How does a small helical protein hold on to a surface made of loops and strands, where a few greasy side chains lie among glycines, exposed backbone and polar groups? It has to cover the nonpolar parts while repaying every polar group it takes away from water. That is the problem posed by this site on Cu-Zn superoxide dismutase from Alphaproteobacteria. All structures and outcomes here are computed predictions, and real binding may differ.

Target sequence: MKYSIFAMTLSASAMLAGCATTQGESAEGVAPTSATAVLLAADGSSRGEARVTEASDGLHVMVDAKGLTPGMHAVHVHGTGNCTPPDFTSAGGHWNPSGRQHGRDNPAGMHMGDMPNMIAGADGSGQMEYVIPGARLGSGGMPMLDADGAAIVIHAQADDNRSDPAGNAGGRVACGVISGG

Starting binder, a 63-residue minibinder: QFDEVKFYDFLKKEKKKNPLARIIYDKAISNPKELEEYYKLFKKKEPGSIMKKYYDDDDDDDD

Computed backbone of the complex, before any changes:
Amino acid sequence: MKYSIFAMTLSASAMLAGCATTQGESAEGVAPTSATAVLLAADGSSRGEARVTEASDGLHVMVDAKGLTPGMHAVHVHGTGNCTPPDFTSAGGHWNPSGRQHGRDNPAGMHMGDMPNMIAGADGSGQMEYVIPGARLGSGGMPMLDADGAAIVIHAQADDNRSDPAGNAGGRVACGVISGG
Amino acid sequence: QFDEVKFYDFLKKEKKKNPLARIIYDKAISNPKELEEYYKLFKKKEPGSIMKKYYDDDDDDDD
Repeated sequence: MKYSIFAMTLSASAMLAGCATTQGESAEGVAPTSATAVLLAADGSSRGEARVTEASDGLHVMVDAKGLTPGMHAVHVHGTGNCTPPDFTSAGGHWNPSGRQHGRDNPAGMHMGDMPNMIAGADGSGQMEYVIPGARLGSGGMPMLDADGAAIVIHAQADDNRSDPAGNAGGRVACGVISGG
Repeated sequence: QFDEVKFYDFLKKEKKKNPLARIIYDKAISNPKELEEYYKLFKKKEPGSIMKKYYDDDDDDDD
């Protein structure tokens, strides 16, 4: 347990309202405005990391990936914060609080978790940046980190941006639980 | 000839010294669907000496 307990001293929050949150026996009691994910392959090897930062225009997602096959890879936010190998089906489907179909080019789309593809270079590394419009991390009516949590998943193939339920993106080659901080 | 992995790798290297390559790289990581259009723009605007670096990765057949 890493966030555990400064169980003791500065619980005297009655004196200084702002001070009370620092040692918090429970960093988890604060709605996060940033979060990270460590991306792992099925064998536990690193595939990079992602960061999600809340701003006024939505959630800014940055992915810095490695160890991928060269070419385009789908990257999505999945609706369950559980990355059980080898197939990562435990992460569930794409994050979809509004009940829409898959696809950035689908008139009936898109999932809130649908994002542009990421290109990996010849060395297997790639970067992606995207703003999920209007989304919130831990607050609001449809936060990304609800009771089920969320995960970043990188797929074997490109998202076709249209086909429900997952854009024909193939298997899940990397997964990371999004964890607030 | 356009090759998306090759152009991405070219941009990664060139962005360190070339402002247009930096701009195109930043667009590519946000919207890779448009990468070929970014390639056409870059090719149109940059001098031949810069594009030679891209071509010299054994794609000289087109000259």

At the start, the binder's first helix lays Glu4, Val5, Tyr8, Asp9 and Lys12 against the target, mostly along the stretch from Ile119 to Gln127. From the binder's second helix, Tyr25 and Ile29 meet the target strand bearing Gln127 and Glu129. In the following binder loop, Pro32 rests near the target's Met72, and Lys33 forms a salt bridge with the target's Asp105. Each trial edits the best design so far, called the reference, and is compared with it.

What happens if E4R and S30A are made together? The pair is predicted to be very harmful. In the reference, the binder's Glu4 lies against the target's Met72 and Ile119, while Ser30 only grazes the target's Pro116 and Glu129. The variant reverses one charge and removes a hydroxyl, and it has no reliable placement on the target. Either edit could be responsible, and both are dropped.

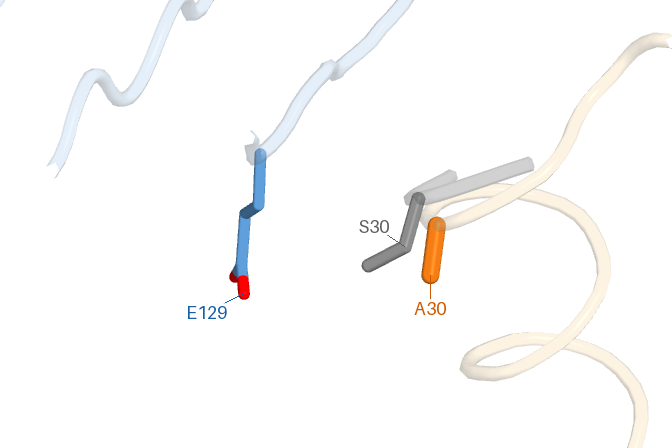
S30A near the target's Glu129, with the variant laid onto the earlier pose; in the close-ups the old side chain is gray, the new one orange and target residues blue. These views use one predicted model apiece and draw its polar contacts as dashes; some don't hold up in repeat predictions, and the text doesn't count them.

How does the binder fare with Y8Q and I29S? Very badly: the prediction is harmful, with no convincing complex. The binder's Tyr8 covers the target's Ile119, Ala120, Gly121 and Gly126 and hydrogen-bonds to the backbone of Gln127. Its Ile29 sits against the target's Gln127 and Glu129, with a backbone-to-backbone hydrogen bond to the latter. Smaller, more polar replacements plausibly leave these surfaces uncovered, though we cannot divide the blame.

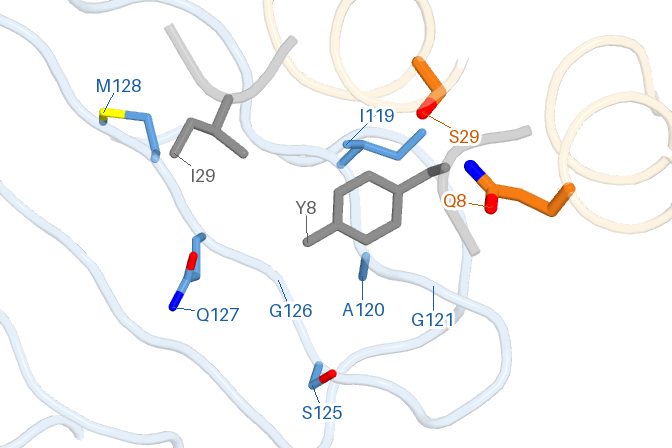
Y8Q and I29S laid onto the earlier pose, with the target's Ile119 to Gly121 and Ser125 to Met128.

What about F10L with P32A? This combination is predicted to be severely harmful. The binder's Pro32 had rested on the target's Met72, Pro116 and Asn117, whereas Phe10, in the first helix, has no lasting contact with the target. No dependable pose remains. Alanine may loosen the loop, or leucine may disturb the binder's own packing, and this trial cannot tell us which.

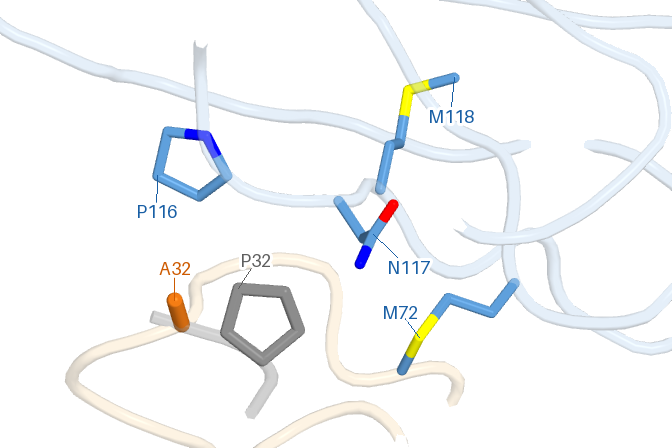
P32A beside the target's Met72, Pro116, Asn117 and Met118.

What do D9E and K12E do? They are predicted to do great harm. The binder's Asp9 touches the target's Gly121 and hydrogen-bonds to the Ala122 backbone, close to the like charge of Asp123. The binder's Lys12 forms a salt bridge with that same Asp123 and a hydrogen bond with the target's Ser125. Two glutamates facing an aspartate would replace attraction with repulsion, a likely reason why the variant finds no settled position.

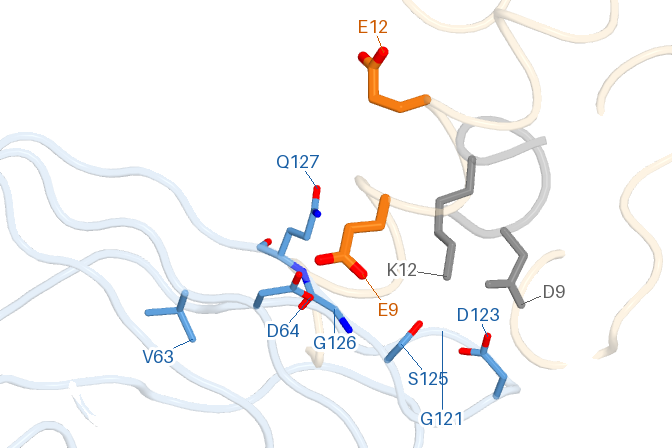
K12E and D9E laid onto the earlier pose, with target residues including Gly121, Asp123, Ser125 and Gln127.

And P32V on its own? It is predicted to be helpful. Proline touched the target's Met72, Pro116 and Asn117; valine keeps Met72 and Asn117 but trades Pro116 for Ile119. A branched hydrocarbon suits methionine and isoleucine neighbours, and giving up the proline ring also frees the loop's backbone, so either effect may contribute. The variant with Val32 becomes the reference.

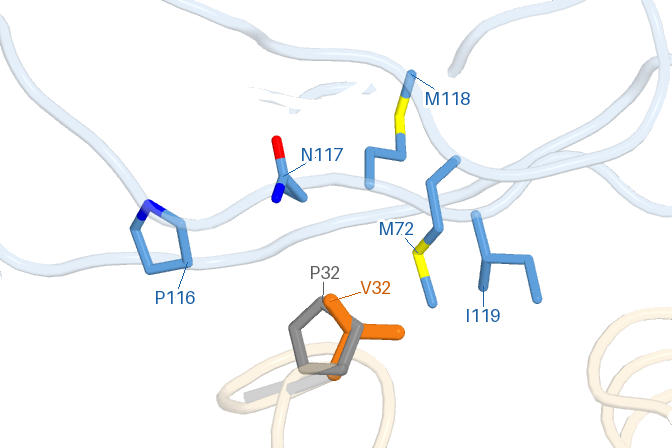
P32V among the target's Met72 and Pro116 to Ile119.

Where do V32A and L35M take us? To a strongly harmful prediction, with no trustworthy pose. The binder's Val32 lies against the target's Met72, Asn117 and Ile119, and Leu35, in the third helix, just brushes Ile119. Shortening one side chain while making the other longer and more flexible may upset the fit around that isoleucine, but neither edit is isolated. Val32 and Leu35 stay.

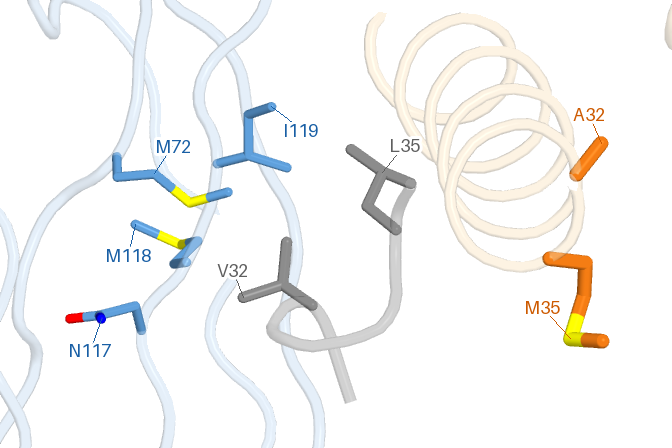
V32A and L35M laid onto the earlier pose, with the target's Met72, Asn117, Met118 and Ile119.

What should we expect from K12D with V32W? The pair is predicted to be very harmful, and again the binder cannot be placed with confidence. Aspartate at binder position 12 puts a negative charge where lysine paired with the target's Asp123. Tryptophan puts a large, rigid double ring where valine fitted against the target's Met72, Asn117 and Ile119. Repulsion, crowding or both could explain the loss.

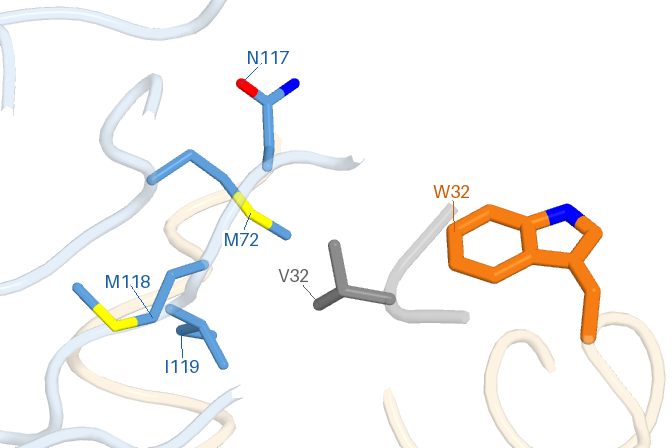
V32W laid onto the earlier pose, beside the target's Met72, Asn117, Met118 and Ile119.

Now take S30F with L35A: what follows? The predicted effect is highly harmful. The binder's Ser30 is only just in reach of the target's Pro116 and Glu129, as Leu35 is of Ile119, yet the variant has no credible pose. Such faint contacts explain little. The new ring may not fit, or trimming the leucine may weaken the binder's own fold.

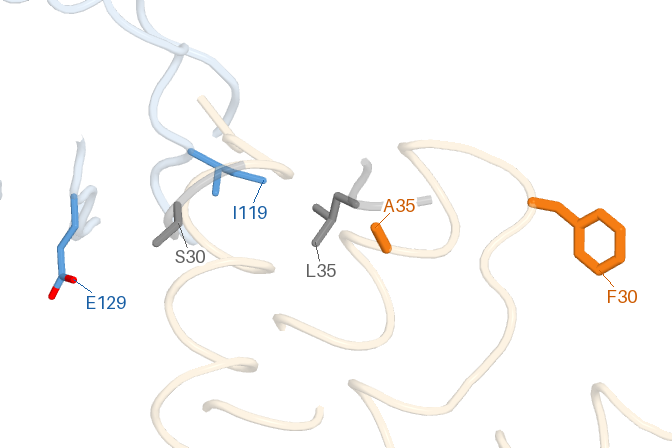
S30F and L35A laid onto the earlier pose, with the target's Ile119 and Glu129.

What does E4S do by itself? This single edit is predicted to be very harmful, leaving no reliable complex. We tend to think of glutamate as a charge, but the binder's Glu4 also has a carbon stem, and it lies against the target's nonpolar Met72 and Ile119. Serine probably cannot reach them, and it is a poorer helix former. Length may not be everything, since the variant containing the long Arg4 also fared badly.

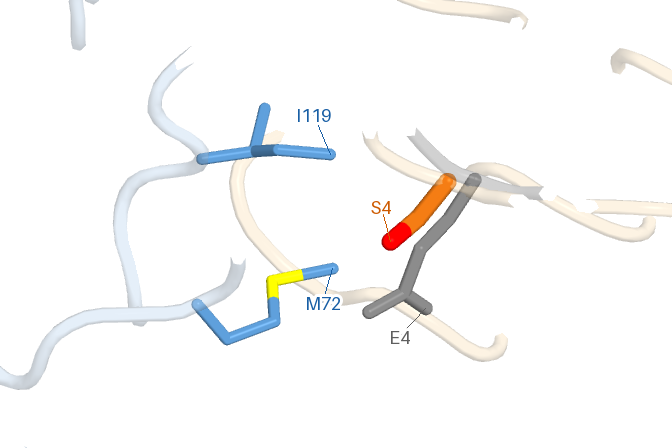
E4S laid onto the earlier pose, next to the target's Met72 and Ile119.

How about S30M? Methionine here is predicted to be helpful. Like the serine, it merely skims the target's Pro116 and Glu129, so its own contacts do not explain the gain. Elsewhere, the binder's Lys12 acquires a hydrogen bond to the backbone of the target's Ser125. Methionine generally favors a helix more than serine does and might steady the second helix. Met30 joins Val32 in the reference.

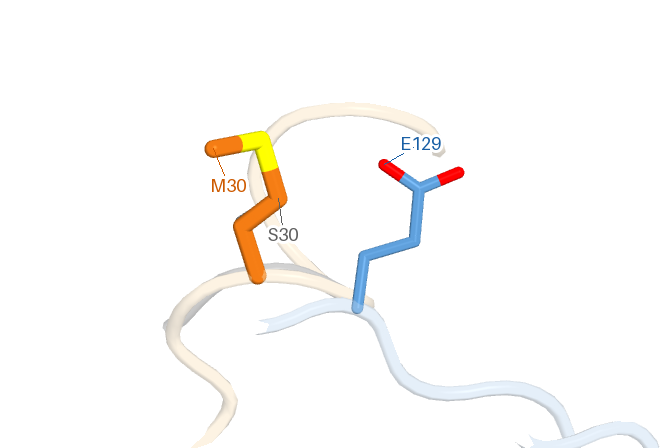
S30M near the target's Glu129.

What comes of pairing V5L with I29R? Serious harm is predicted, with no well-defined pose. The binder's Val5 nestles against the target's Pro70, Gly121 and Ala122, where the longer leucine may be too much. Arginine at binder position 29 might seem a natural partner for the target's Glu129, but it replaces an isoleucine that lies closely along the strand. Whatever attraction it offers does not rescue this pair.

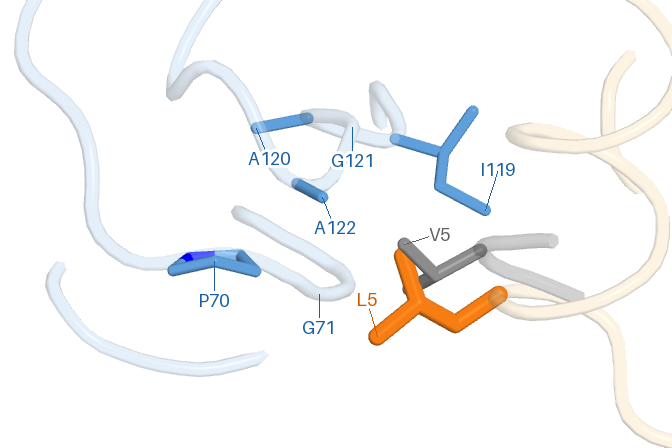
V5L with the target's Pro70, Gly71 and Ile119 to Ala122.

What is the effect of E14L? It is predicted to be harmless, though no improvement. Neither glutamate nor leucine at this position in the binder's first helix keeps any contact with the target. The binder's Lys12 loses its bond to the target's Ser125 backbone without evident cost, which suggests that this bond matters little. The reference keeps Glu14.

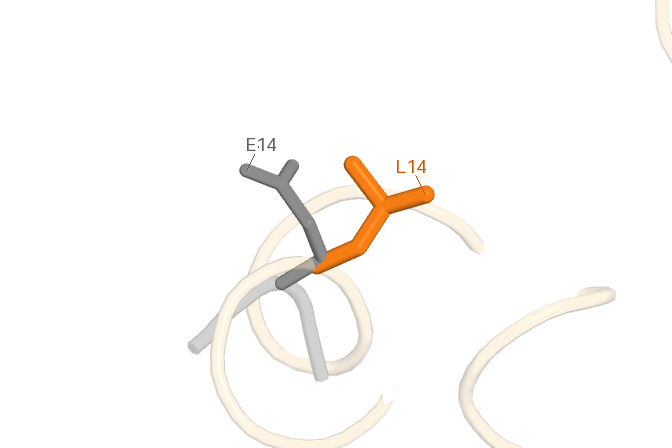
E14L, with no target residue close enough to be drawn.

Suppose we put the proline back with V32P? That is predicted to be harmful. Proline touches the target's Met72, Asn117 and Ile119, as valine did, and adds Pro116, while the Lys12 bond to the target's Ser125 backbone disappears. Touching more residues need not mean fitting better. The result agrees with the earlier comparison and hints that proline's rigid backbone suits this loop less well, so Val32 stays.

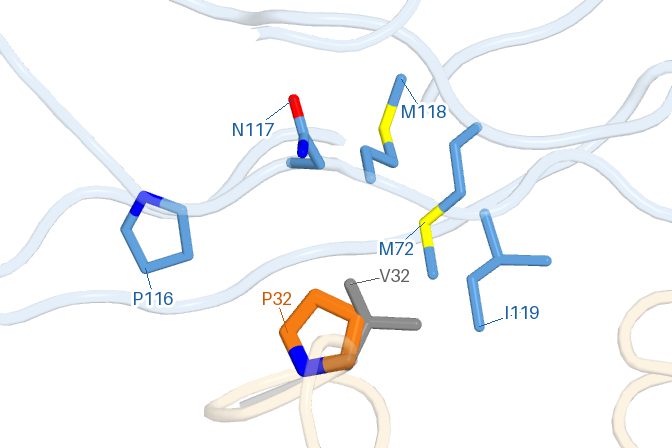
V32P among the target's Met72 and Pro116 to Ile119.

What would you expect of V5Q? It is predicted to be very harmful, with no dependable placement. The target's Pro70, Gly121 and Ala122 form a largely nonpolar surface that the compact valine meets closely. Glutamine is longer, and its amide needs water or hydrogen-bond partners. Together with the variant containing Leu5, this suggests limited room, although only glutamine is tested alone.

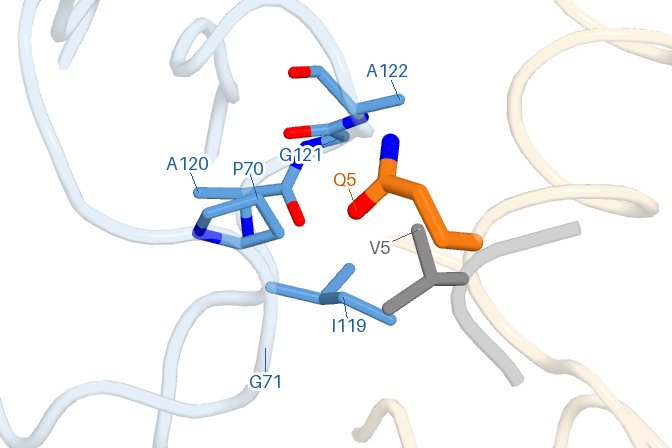
V5Q laid onto the earlier pose, with the target's Pro70, Gly71 and Ile119 to Ala122.

How does Y25W compare? The prediction is that it is harmful. The binder's Tyr25 hydrogen-bonds to the target's Gln127, which tryptophan scarcely reaches. The binder's Met30 gains contact with the target's Glu129, but Tyr8 comes away from Ala120 and Gly126, and Lys12 loses its bond to the Ser125 backbone. The bulkier ring seems both to forfeit a hydrogen bond and to unsettle the first helix's contacts.

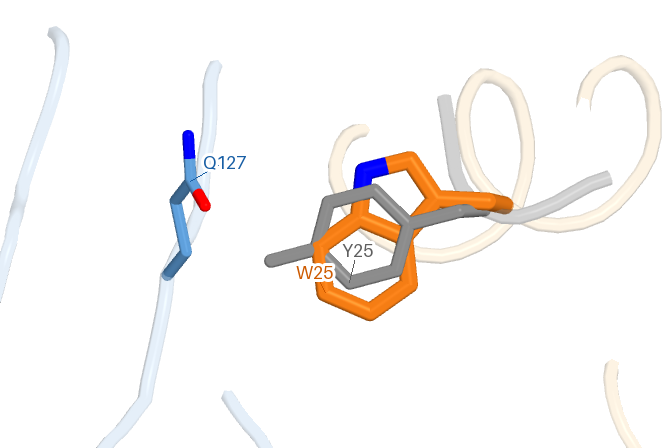
Y25W beside the target's Gln127.

And a smaller ring, with Y25H? This too is predicted to be harmful. Histidine rests on the target's Gln127 without the hydrogen bond, and the pose shifts. The binder's Lys15 now bonds to Gln127, and its Asp26 takes over from Ile29 in the backbone bond to the target's Glu129, bringing two negative charges close. Ile29 also leaves Gln127, and the binder's Glu4 leaves the target's Met72. Both replacements suggest that tyrosine's reach and hydroxyl help position the binder, and Tyr25 is retained.

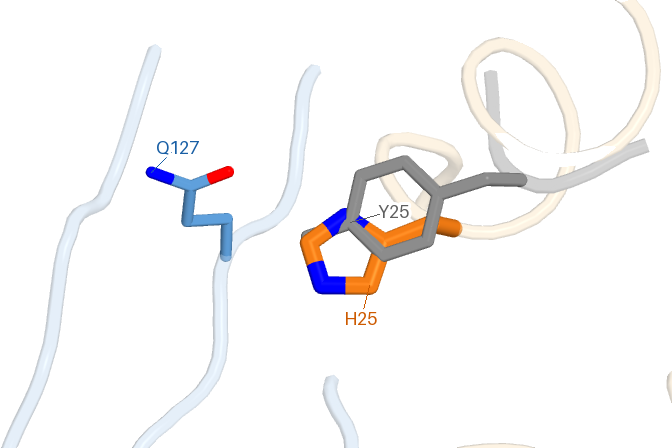
Y25H beside the target's Gln127.

What happens when V32A comes with K33D? Together they are predicted to be helpful. Ala32 keeps contact with the target's Met72 and Ile119 and exchanges Asn117 for Met118. Asp33 gives up lysine's salt bridge with the target's Asp105, but lies against Asn117 and hydrogen-bonds to it and to Asn161; a short carboxylate is a good acceptor for asparagine amides. The binder's Asn31 also settles onto the target's Pro116, while Lys12 loses its bond to the Ser125 backbone.

Alanine at position 32 appeared in two very harmful pairs, so it cannot be unacceptable in itself: its surroundings or partner edits must matter. Here it may let the loop sit closer, though neither edit can claim the gain alone. Both enter the reference.

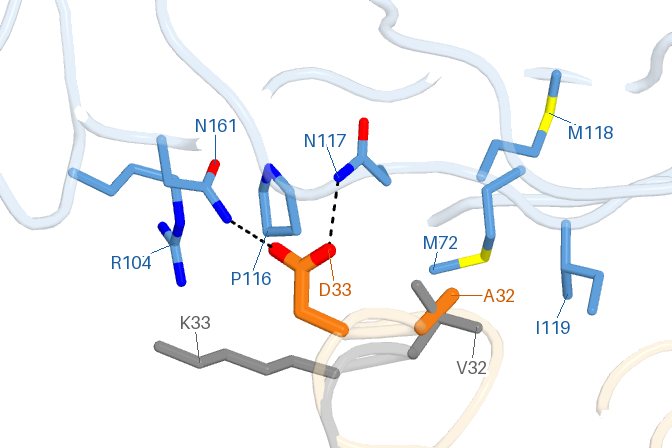
V32A and K33D with the target's Met72, Arg104, Pro116 to Ile119 and Asn161.

What does K12R change? It is predicted to be harmless, with about the same outcome as the reference. Arginine makes the same salt bridge with the target's Asp123 and also hydrogen-bonds to Ser125. Either long, positive side chain apparently serves, whereas both variants with an acid here did very poorly. Lys12 remains.

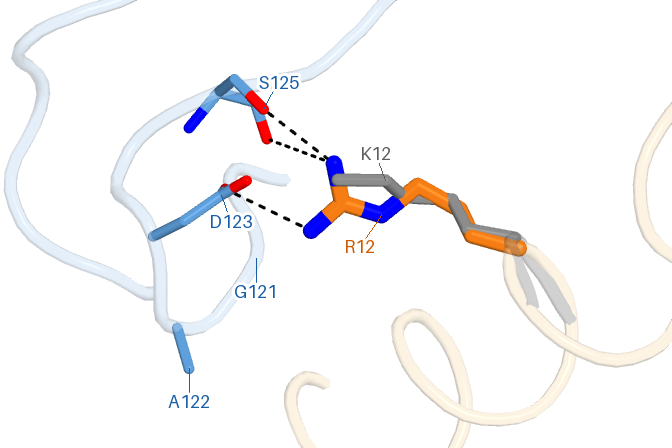
K12R with the target's Gly121, Ala122, Asp123 and Ser125.

The best design overall carries S30M, P32A (by way of valine) and K33D. It is predicted to be far better than the start, with a confidently modelled interface.

Final sequence: QFDEVKFYDFLKKEKKKNPLARIIYDKAIMNADELEEYYKLFKKKEPGSIMKKYYDDDDDDDD

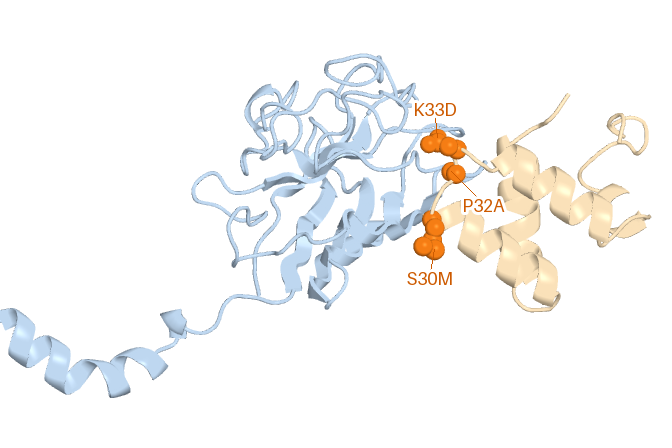
The whole final complex, with the target pale blue, the binder pale orange and the side chains that differ from the start as orange spheres.

So what does this target want? The predictions favor close cover of its Ile119 and the neighbouring Ala120 to Ala122, supplied by the binder's Glu4, compact Val5 and flat Tyr8, with Asp9 bonding to the backbone and Leu35 also meeting Ile119. They favor lysine or arginine at binder position 12, opposite the target's Asp123. Along the target strand, they favor Tyr25 bonding to Gln127 and Ile29 pairing backbones with Glu129. In the binder's loop, the preferred arrangement is a small nonpolar residue at 32, against the target's Met72 and Ile119, together with Asp33 facing Asn117 and Asn161. Methionine at binder position 30 helps, for reasons its contacts leave unclear.

Single edits argue against serine at binder position 4, glutamine at 5, tryptophan or histidine at 25, and proline at 32. On the weaker evidence of paired edits, the predictions also discourage acids at 12, great bulk at 32, polar replacements for Tyr8 and Ile29, and changes to Leu35.